The binder covers a surface of a Sphingomonas nuclear transport factor 2 family protein formed mostly by strands, with adjoining loops and part of a helix. It is a 71-residue minibinder that lays its first two helices on this surface. Nothing here is measured: all structures and outcomes are computed predictions.

Target: MTVSARNHALIEALQASWADPDPESFVALFTPDGIFEDIPYAIRLVGHDALRTHARRMKKHSVGLSVALDRYDATASTGVAEWRLSHVYAGNFDGVDCTGRPVAIRGLSIYFFSGGLITRAADYWNYMELVRTMEVIPREVRGMRVQ

Starting binder: EEEEEEEEEEEKEELLKLIRMIIEAAEYWRKDGINKDVSNKIVRQALKDFRKETEDPEVLEPLDRALESFS

Predicted structure:
Amino acid sequence: MTVSARNHALIEALQASWADPDPESFVALFTPDGIFEDIPYAIRLVGHDALRTHARRMKKHSVGLSVALDRYDATASTGVAEWRLSHVYAGNFDGVDCTGRPVAIRGLSIYFFSGGLITRAADYWNYMELVRTMEVIPREVRGMRVQ
Amino acid sequence: EEEEEEEEEEEKEELLKLIRMIIEAAEYWRKDGINKDVSNKIVRQALKDFRKETEDPEVLEPLDRALESFS
Repeated sequence: MTVSARNHALIEALQASWADPDPESFVALFTPDGIFEDIPYAIRLVGHDALRTHARRMKKHSVGLSVALDRYDATASTGVAEWRLSHVYAGNFDGVDCTGRPVAIRGLSIYFFSGGLITRAADYWNYMELVRTMEVIPREVRGMRVQ
Repeated sequence: EEEEEEEEEEEKEELLKLIRMIIEAAEYWRKDGINKDVSNKIVRQALKDFRKETEDPEVLEPLDRALESFS
């Protein structure tokens, strides 16, 4: 298996991990000090403990969480993916009870690889799409400071 | 040396393909009518993050042109 083919498989595994209830399916794909970033939320998580906590939080608030991987490609060091994420929200969002509200967004990820693992993954998506699908009152740019 | 040049050209083509994918994601959001300013900011950030990982001038040039188009 070429390095590029292995990196393609890492992208597939990471995106599939969101539907897997075991947070280790996500965490194990990263180097020990690997980085995950959710750019619109301005979240940057370093290391397996932080990644595990995040994976648990996402799965707790996302009933039926799944990600459809549309187009993706990878080189020996870098990869890009387009995806569609969906779930039904469970709990509060920005101080509002949003339980039962649908979430459906499209996004882009960039990955960096080393030694058959992900060193950094970053998610890029449009916060206004989340606001629209979940029918929340738009709030000025919480986590959308990409200036 | 000639094999090295062919491998560098293949790597350049692969990186340019990844940059094109990032740019095309922006067109999808724009065509769907989702807030254009937010979409442009997100794509610009993705291109900037990608830029940090390449030193090839032939990859940087079209990447920088794309960055200007989303400013």

The target offers hydrophobic Val80, Leu108 and Ile110, along with Arg71, Asp73, Arg106, Tyr124 and Asn126. Below, residues numbered 71 or higher are the target's, and lower numbers are the binder's unless stated otherwise.

## Mutant 1

When L18R/N35K/Q45K/A46K is modeled, the complex is greatly destabilized relative to the start. Binder Leu18 originally rests against target Asp73, Thr78, Gly79 and Val80, with Gln45 and Ala46 against Tyr124. The mutant has no reliable pose. Burying positive charges is a plausible cause, though no single replacement can be blamed.

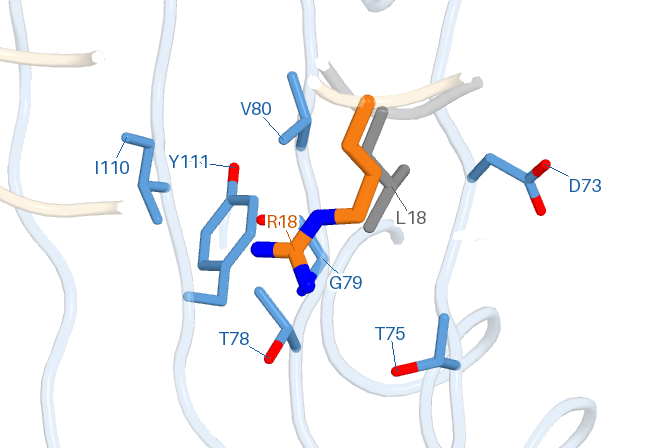
L18R overlaid on the earlier pose near target Asp73, Thr78 and Val80, with the old side chain gray, the new one orange and target residues blue. Dashes in these pictures mark polar contacts in a single prediction; the text goes by what most predictions agree on, which may be fewer bonds.

## Mutant 2

With K17R, the predicted interaction is undisturbed. Arginine keeps the salt bridge that lysine makes from helix 1 to target Asp73, so either positive side chain seems to serve. Lys17 stays.

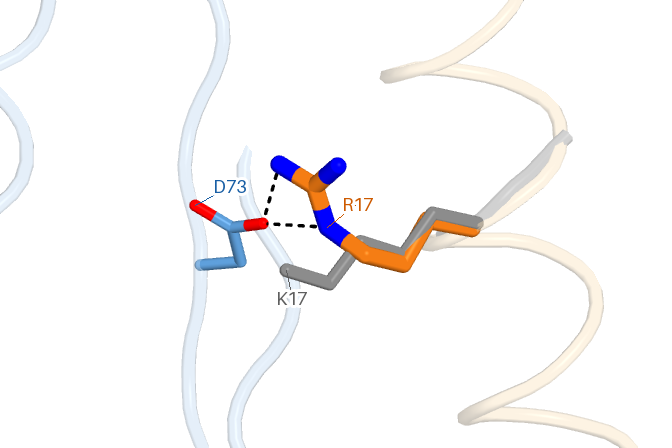
K17R beside target Asp73.

## Mutant 3

The L18Y/I22F/E24F/V38T variant is predicted to bind far less strongly. In the running best, Leu18 and Ile22 meet target Val80, Glu24 pairs with Arg71, and Val38 touches Asn126 and Met128. The mutant cannot be placed confidently, perhaps because three aromatic rings crowd helix 1 against the strands while removing a salt bridge.

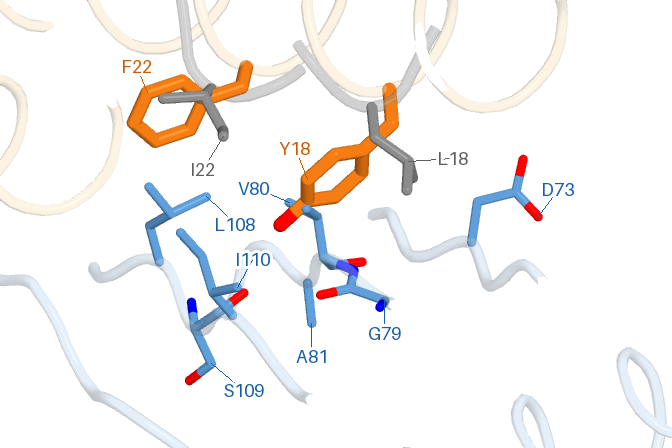
L18Y/I22F overlaid on the earlier pose near target Asp73, Val80 and Leu108.

## Mutant 4

For L15F/W29Y/I34Y/D49F, predicted affinity is far lower than for the running best. The replacements affect Leu15 on target Thr75, Trp29 on Arg106 and Trp125, Ile34 on Asn126, and the Asp49 hydrogen bond to Tyr124. No dependable pose emerges to show which loss matters.

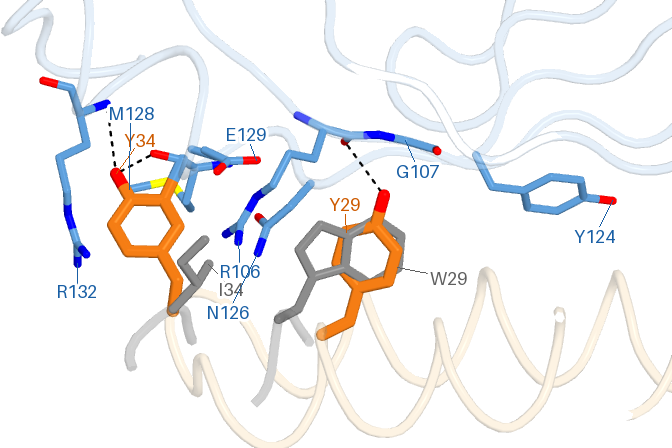
W29Y/I34Y near target Arg106, Asn126 and Glu129.

## Mutant 5

A quick modeling pass on K17W/I22W/D32Y/D49L suggests severe harm to binding, with the placement left uncertain. The salt bridges from Lys17 to target Asp73 and Asp32 to Arg106 become impossible, and tryptophan may overfill Ile22's space at Val80 and Leu108.

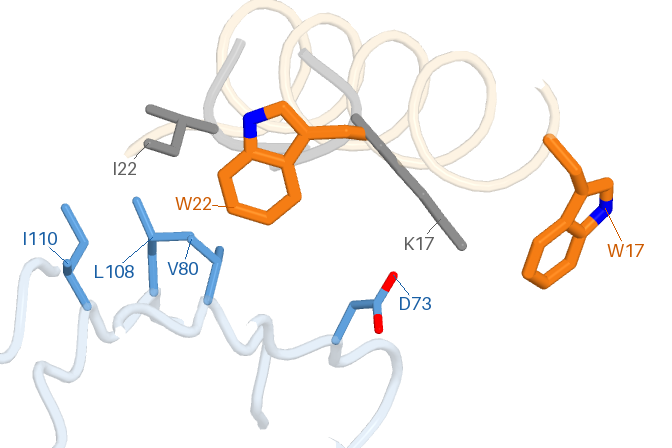
K17W/I22W overlaid on the earlier pose near target Asp73, Val80 and Leu108.

## Mutant 6

When S39D is modeled, the complex is destabilized. Ser39 on helix 2 hydrogen-bonds to target Asn126, whereas aspartate finds no steady partner. The binder shifts, gaining Trp29 contacts but losing the Asp32 salt bridge to Arg106. A charge seems less suitable here than a small hydroxyl.

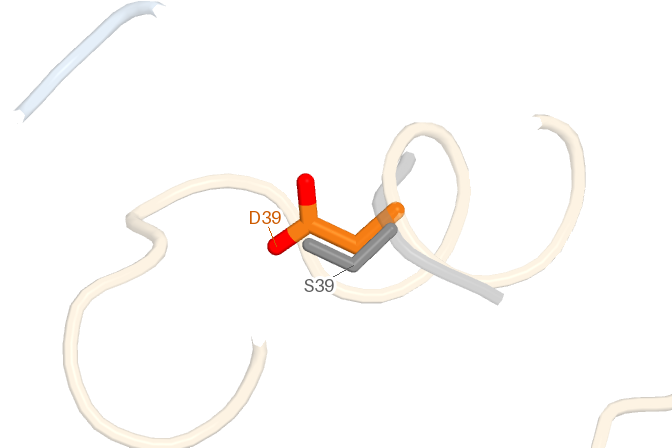
S39D, with the old binder overlaid on the new pose.

## Mutant 7

Due to M21T, the predicted interaction is undermined. Met21 on helix 1 lies against target Arg71, Tyr72 and Val80, and threonine keeps only Arg71 and Val80. The smaller, more polar side chain probably covers this patch less well.

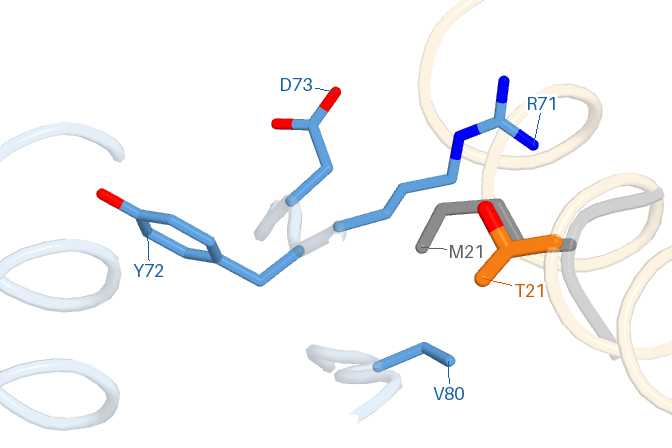
M21T near target Arg71, Tyr72 and Val80.

## Mutant 8

The E24Q/I34H/N35Q/D49Q variant is expected to bind less strongly. Gln24 gives up the salt bridge to target Arg71, and loop residues His34 and Gln35 make no lasting contact. Gln49 hydrogen-bonds to target Glu37 and Tyr124, which apparently does not compensate.

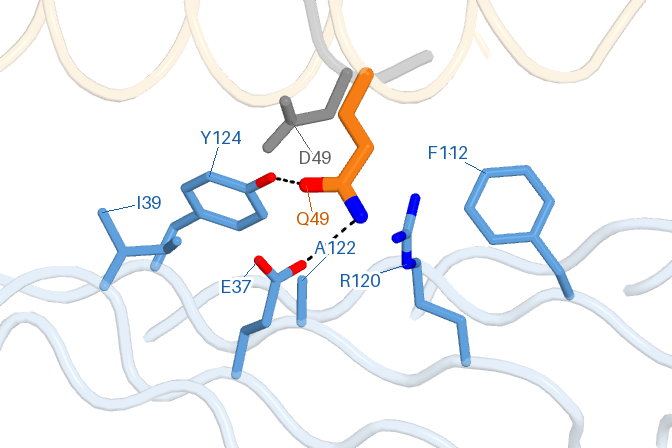
D49Q near target Glu37, Arg120 and Tyr124.

## Mutant 9

For L18M/Q45E/A46L/R65E, computed affinity is lower than for the running best. Met18 gains target Ala74 but leaves Thr78 and Gly79. Leu46 adds Leu108 and Ile110, Glu45 only grazes Tyr124, and position 65 remains out of contact. The pose also shifts, obscuring each replacement's share.

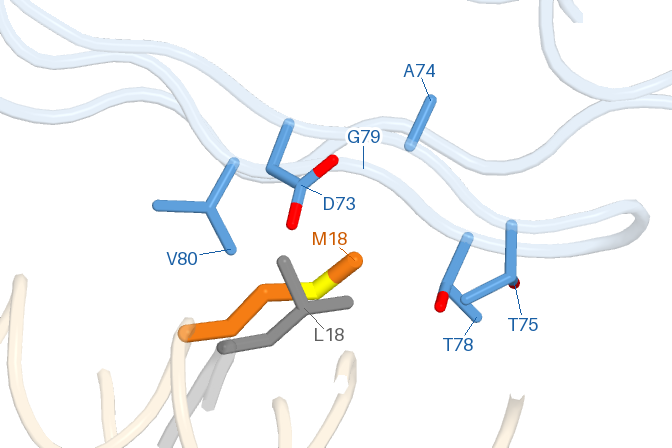
L18M near target Asp73, Ala74 and Val80.

## Mutant 10

A quick modeling pass on D49L suggests a large loss of binding. Asp49 on helix 2 hydrogen-bonds to target Tyr124; leucine cannot, and no trustworthy pose remains. This position seems to need polarity, since the mutant carrying glutamine keeps a pose while those carrying leucine or phenylalanine do not.

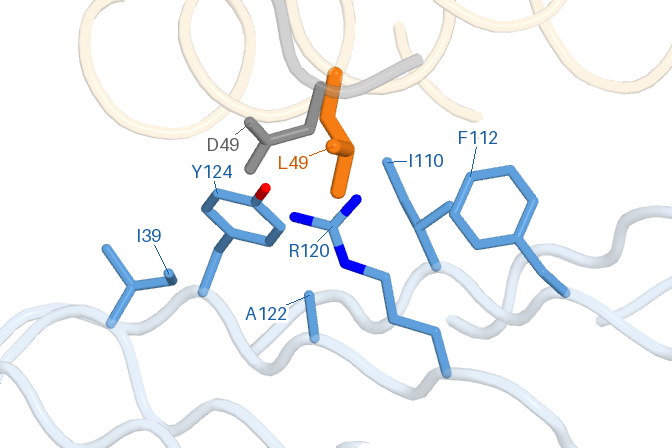
D49L near target Phe112, Arg120 and Tyr124.

## Mutant 11

When E14S/L18M/M21I/I34M is modeled, the complex is stabilized. Where Glu14 only brushes target Thr75, Ser14 hydrogen-bonds to Asp73. Met18 keeps leucine's contacts and adds Ala74, Ile21 retains Arg71 and Val80, and Met34 retains Asn126. A closer fit around Asp73 may outweigh the contacts that Val38 and Ser39 lose with Asn126, although no replacement is isolated. All four carry forward into the new running best.

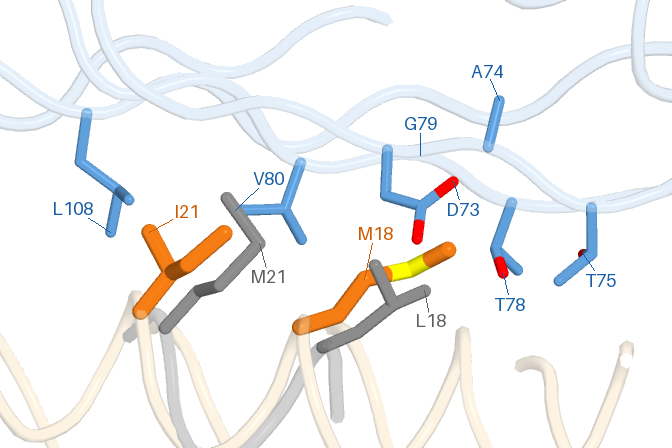
L18M/M21I near target Asp73, Ala74 and Val80.

## Mutant 12

With E24D, the modeled interaction is essentially unchanged. The shorter acid keeps the salt bridge to target Arg71 and also rests against it, suggesting that charge matters more than length. Glu24 stays.

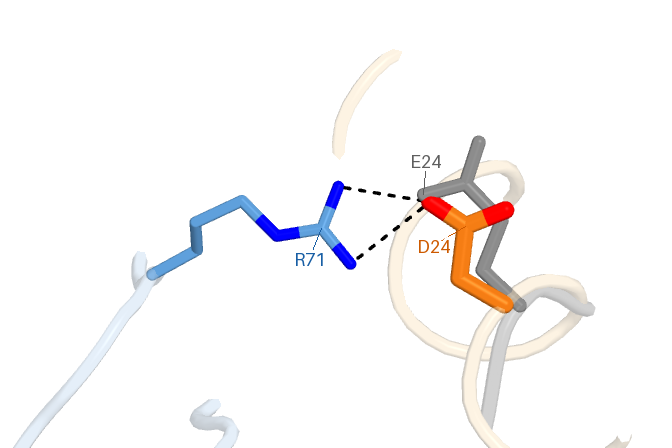
E24D beside target Arg71.

## Mutant 13

The I21W/E24D/Y28Q/D32L variant is predicted to bind less strongly. Trp21 trades target Val80 for Tyr72 and Asp73, and Gln28 nearly loses tyrosine's contact with Arg106. Leu32 touches Arg106 but forfeits the salt bridge that Asp32 now makes to Arg132. Since E24D alone is neutral, the cost probably lies among the other three.

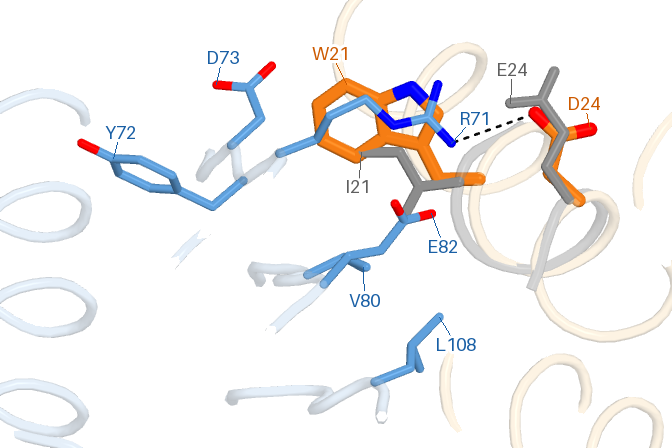
I21W/E24D near target Arg71, Tyr72 and Val80.

## Mutant 14

For F50L, predicted affinity is higher than for the running best. Leucine only grazes target Thr78, which phenylalanine contacts, so its own contacts do not explain the gain. Binder Glu53 now hydrogen-bonds to Ser77 and meets Thr78, perhaps because the smaller side chain lets helix 2 settle. F50L is kept.

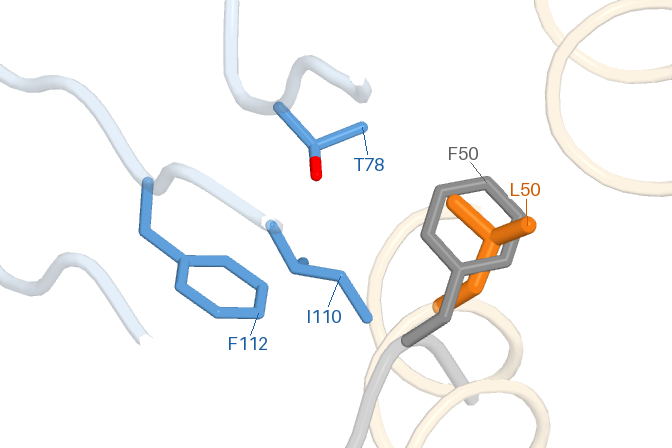
F50L near target Thr78, Ile110 and Phe112.

## Mutant 15

A quick modeling pass on A46I suggests that it helps binding. Ala46 on helix 2 scarcely reaches target Ile110 and Tyr124, while isoleucine sits against both, probably filling a hydrophobic gap. Although Ile22 loses its Leu108 contact, A46I joins the running best.

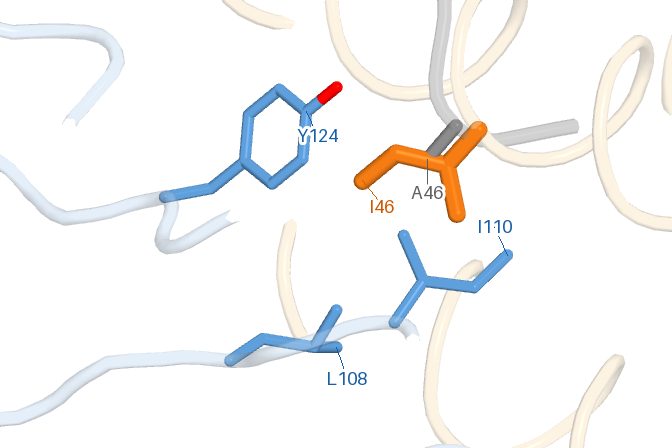
A46I near target Leu108, Ile110 and Tyr124.

## Mutant 16

When E24D is modeled on this newer background, the complex is about as stable. Aspartate again preserves the pairing with target Arg71, and an added contact between Ile46 and Leu108 brings no clear benefit. Glu24 stays.

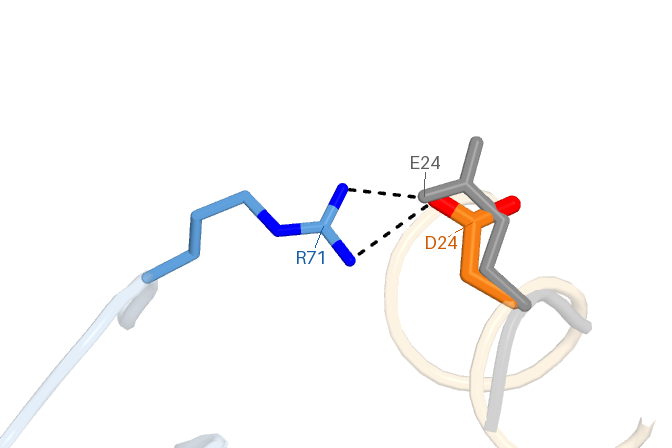
E24D beside target Arg71.

## Mutant 17

With Q45E, the predicted interaction is undisturbed. Glutamate keeps glutamine's contact with target Tyr124 and adds a hydrogen bond, possibly offset by the cost of drawing a charge away from water. Gln45 stays.

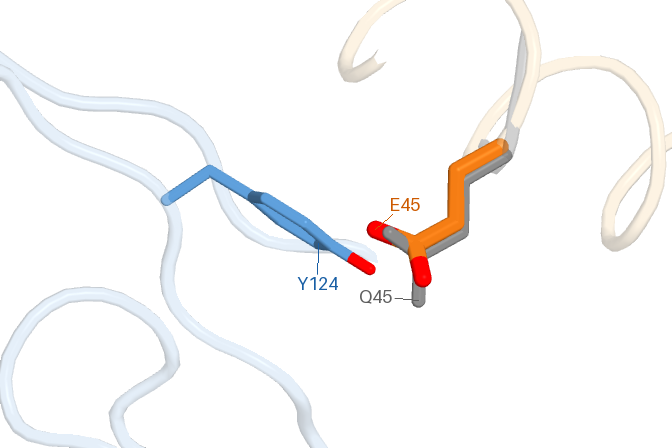
Q45E beside target Tyr124.

## Mutant 18

The E11L variant is expected to bind less strongly. Both side chains touch target Thr75 from helix 1, but binder Ser14 loses its packing against Asp73. That small change leaves the result largely unexplained, and Glu11 stays.

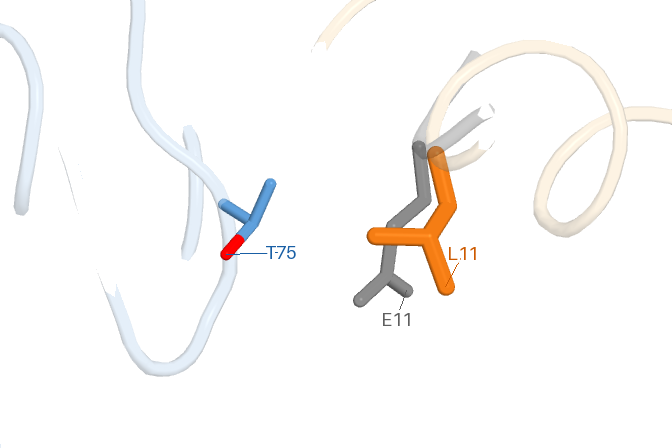
E11L beside target Thr75.

## The final design

The overall best carries E14S/L18M/M21I/I34M/A46I/F50L. It is predicted to be far better than the start, with a confidently modeled interface.

Final binder: EEEEEEEEEEEKESLLKMIRIIIEAAEYWRKDGMNKDVSNKIVRQILKDLRKETEDPEVLEPLDRALESFS

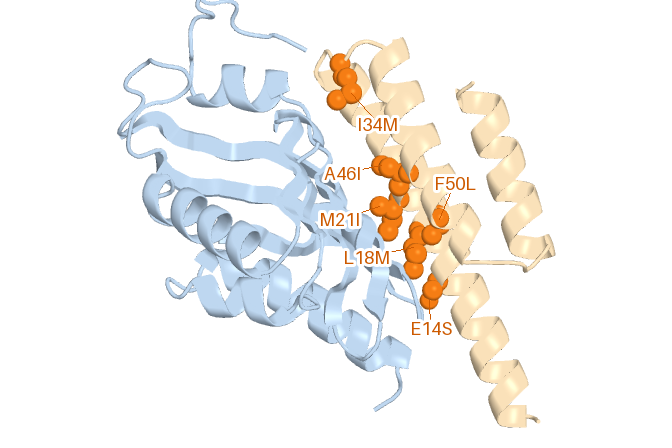
The final complex, with the target pale blue, the binder pale orange and side chains that differ from the start as orange spheres.

## What this target wants

The predictions favor medium-sized hydrophobic side chains over the target's strands: binder Met18, Ile21 and Ile22 around Val80, and Ile46 against Ile110 and Tyr124. Leucine is preferred to phenylalanine at position 50. The aromatic contacts retained are Tyr28 on Arg106 and Trp29 across Leu108 and Tyr124 to Asn126.

Around that core, they favor polar partners: Ser14 and a positive residue at 17 near target Asp73, either acid at 24 for Arg71, Asp32 for Arg106 and Arg132, and Glu53 for Ser77. Asp49, which ends up paired with Arg120, is the most sensitive of the positions tested alone.

They disfavor leucine at binder positions 11 and 49, aspartate at 39 and threonine at 21. Adding several positive charges or bulky rings to the interface also fares badly, though that evidence comes only from combined replacements.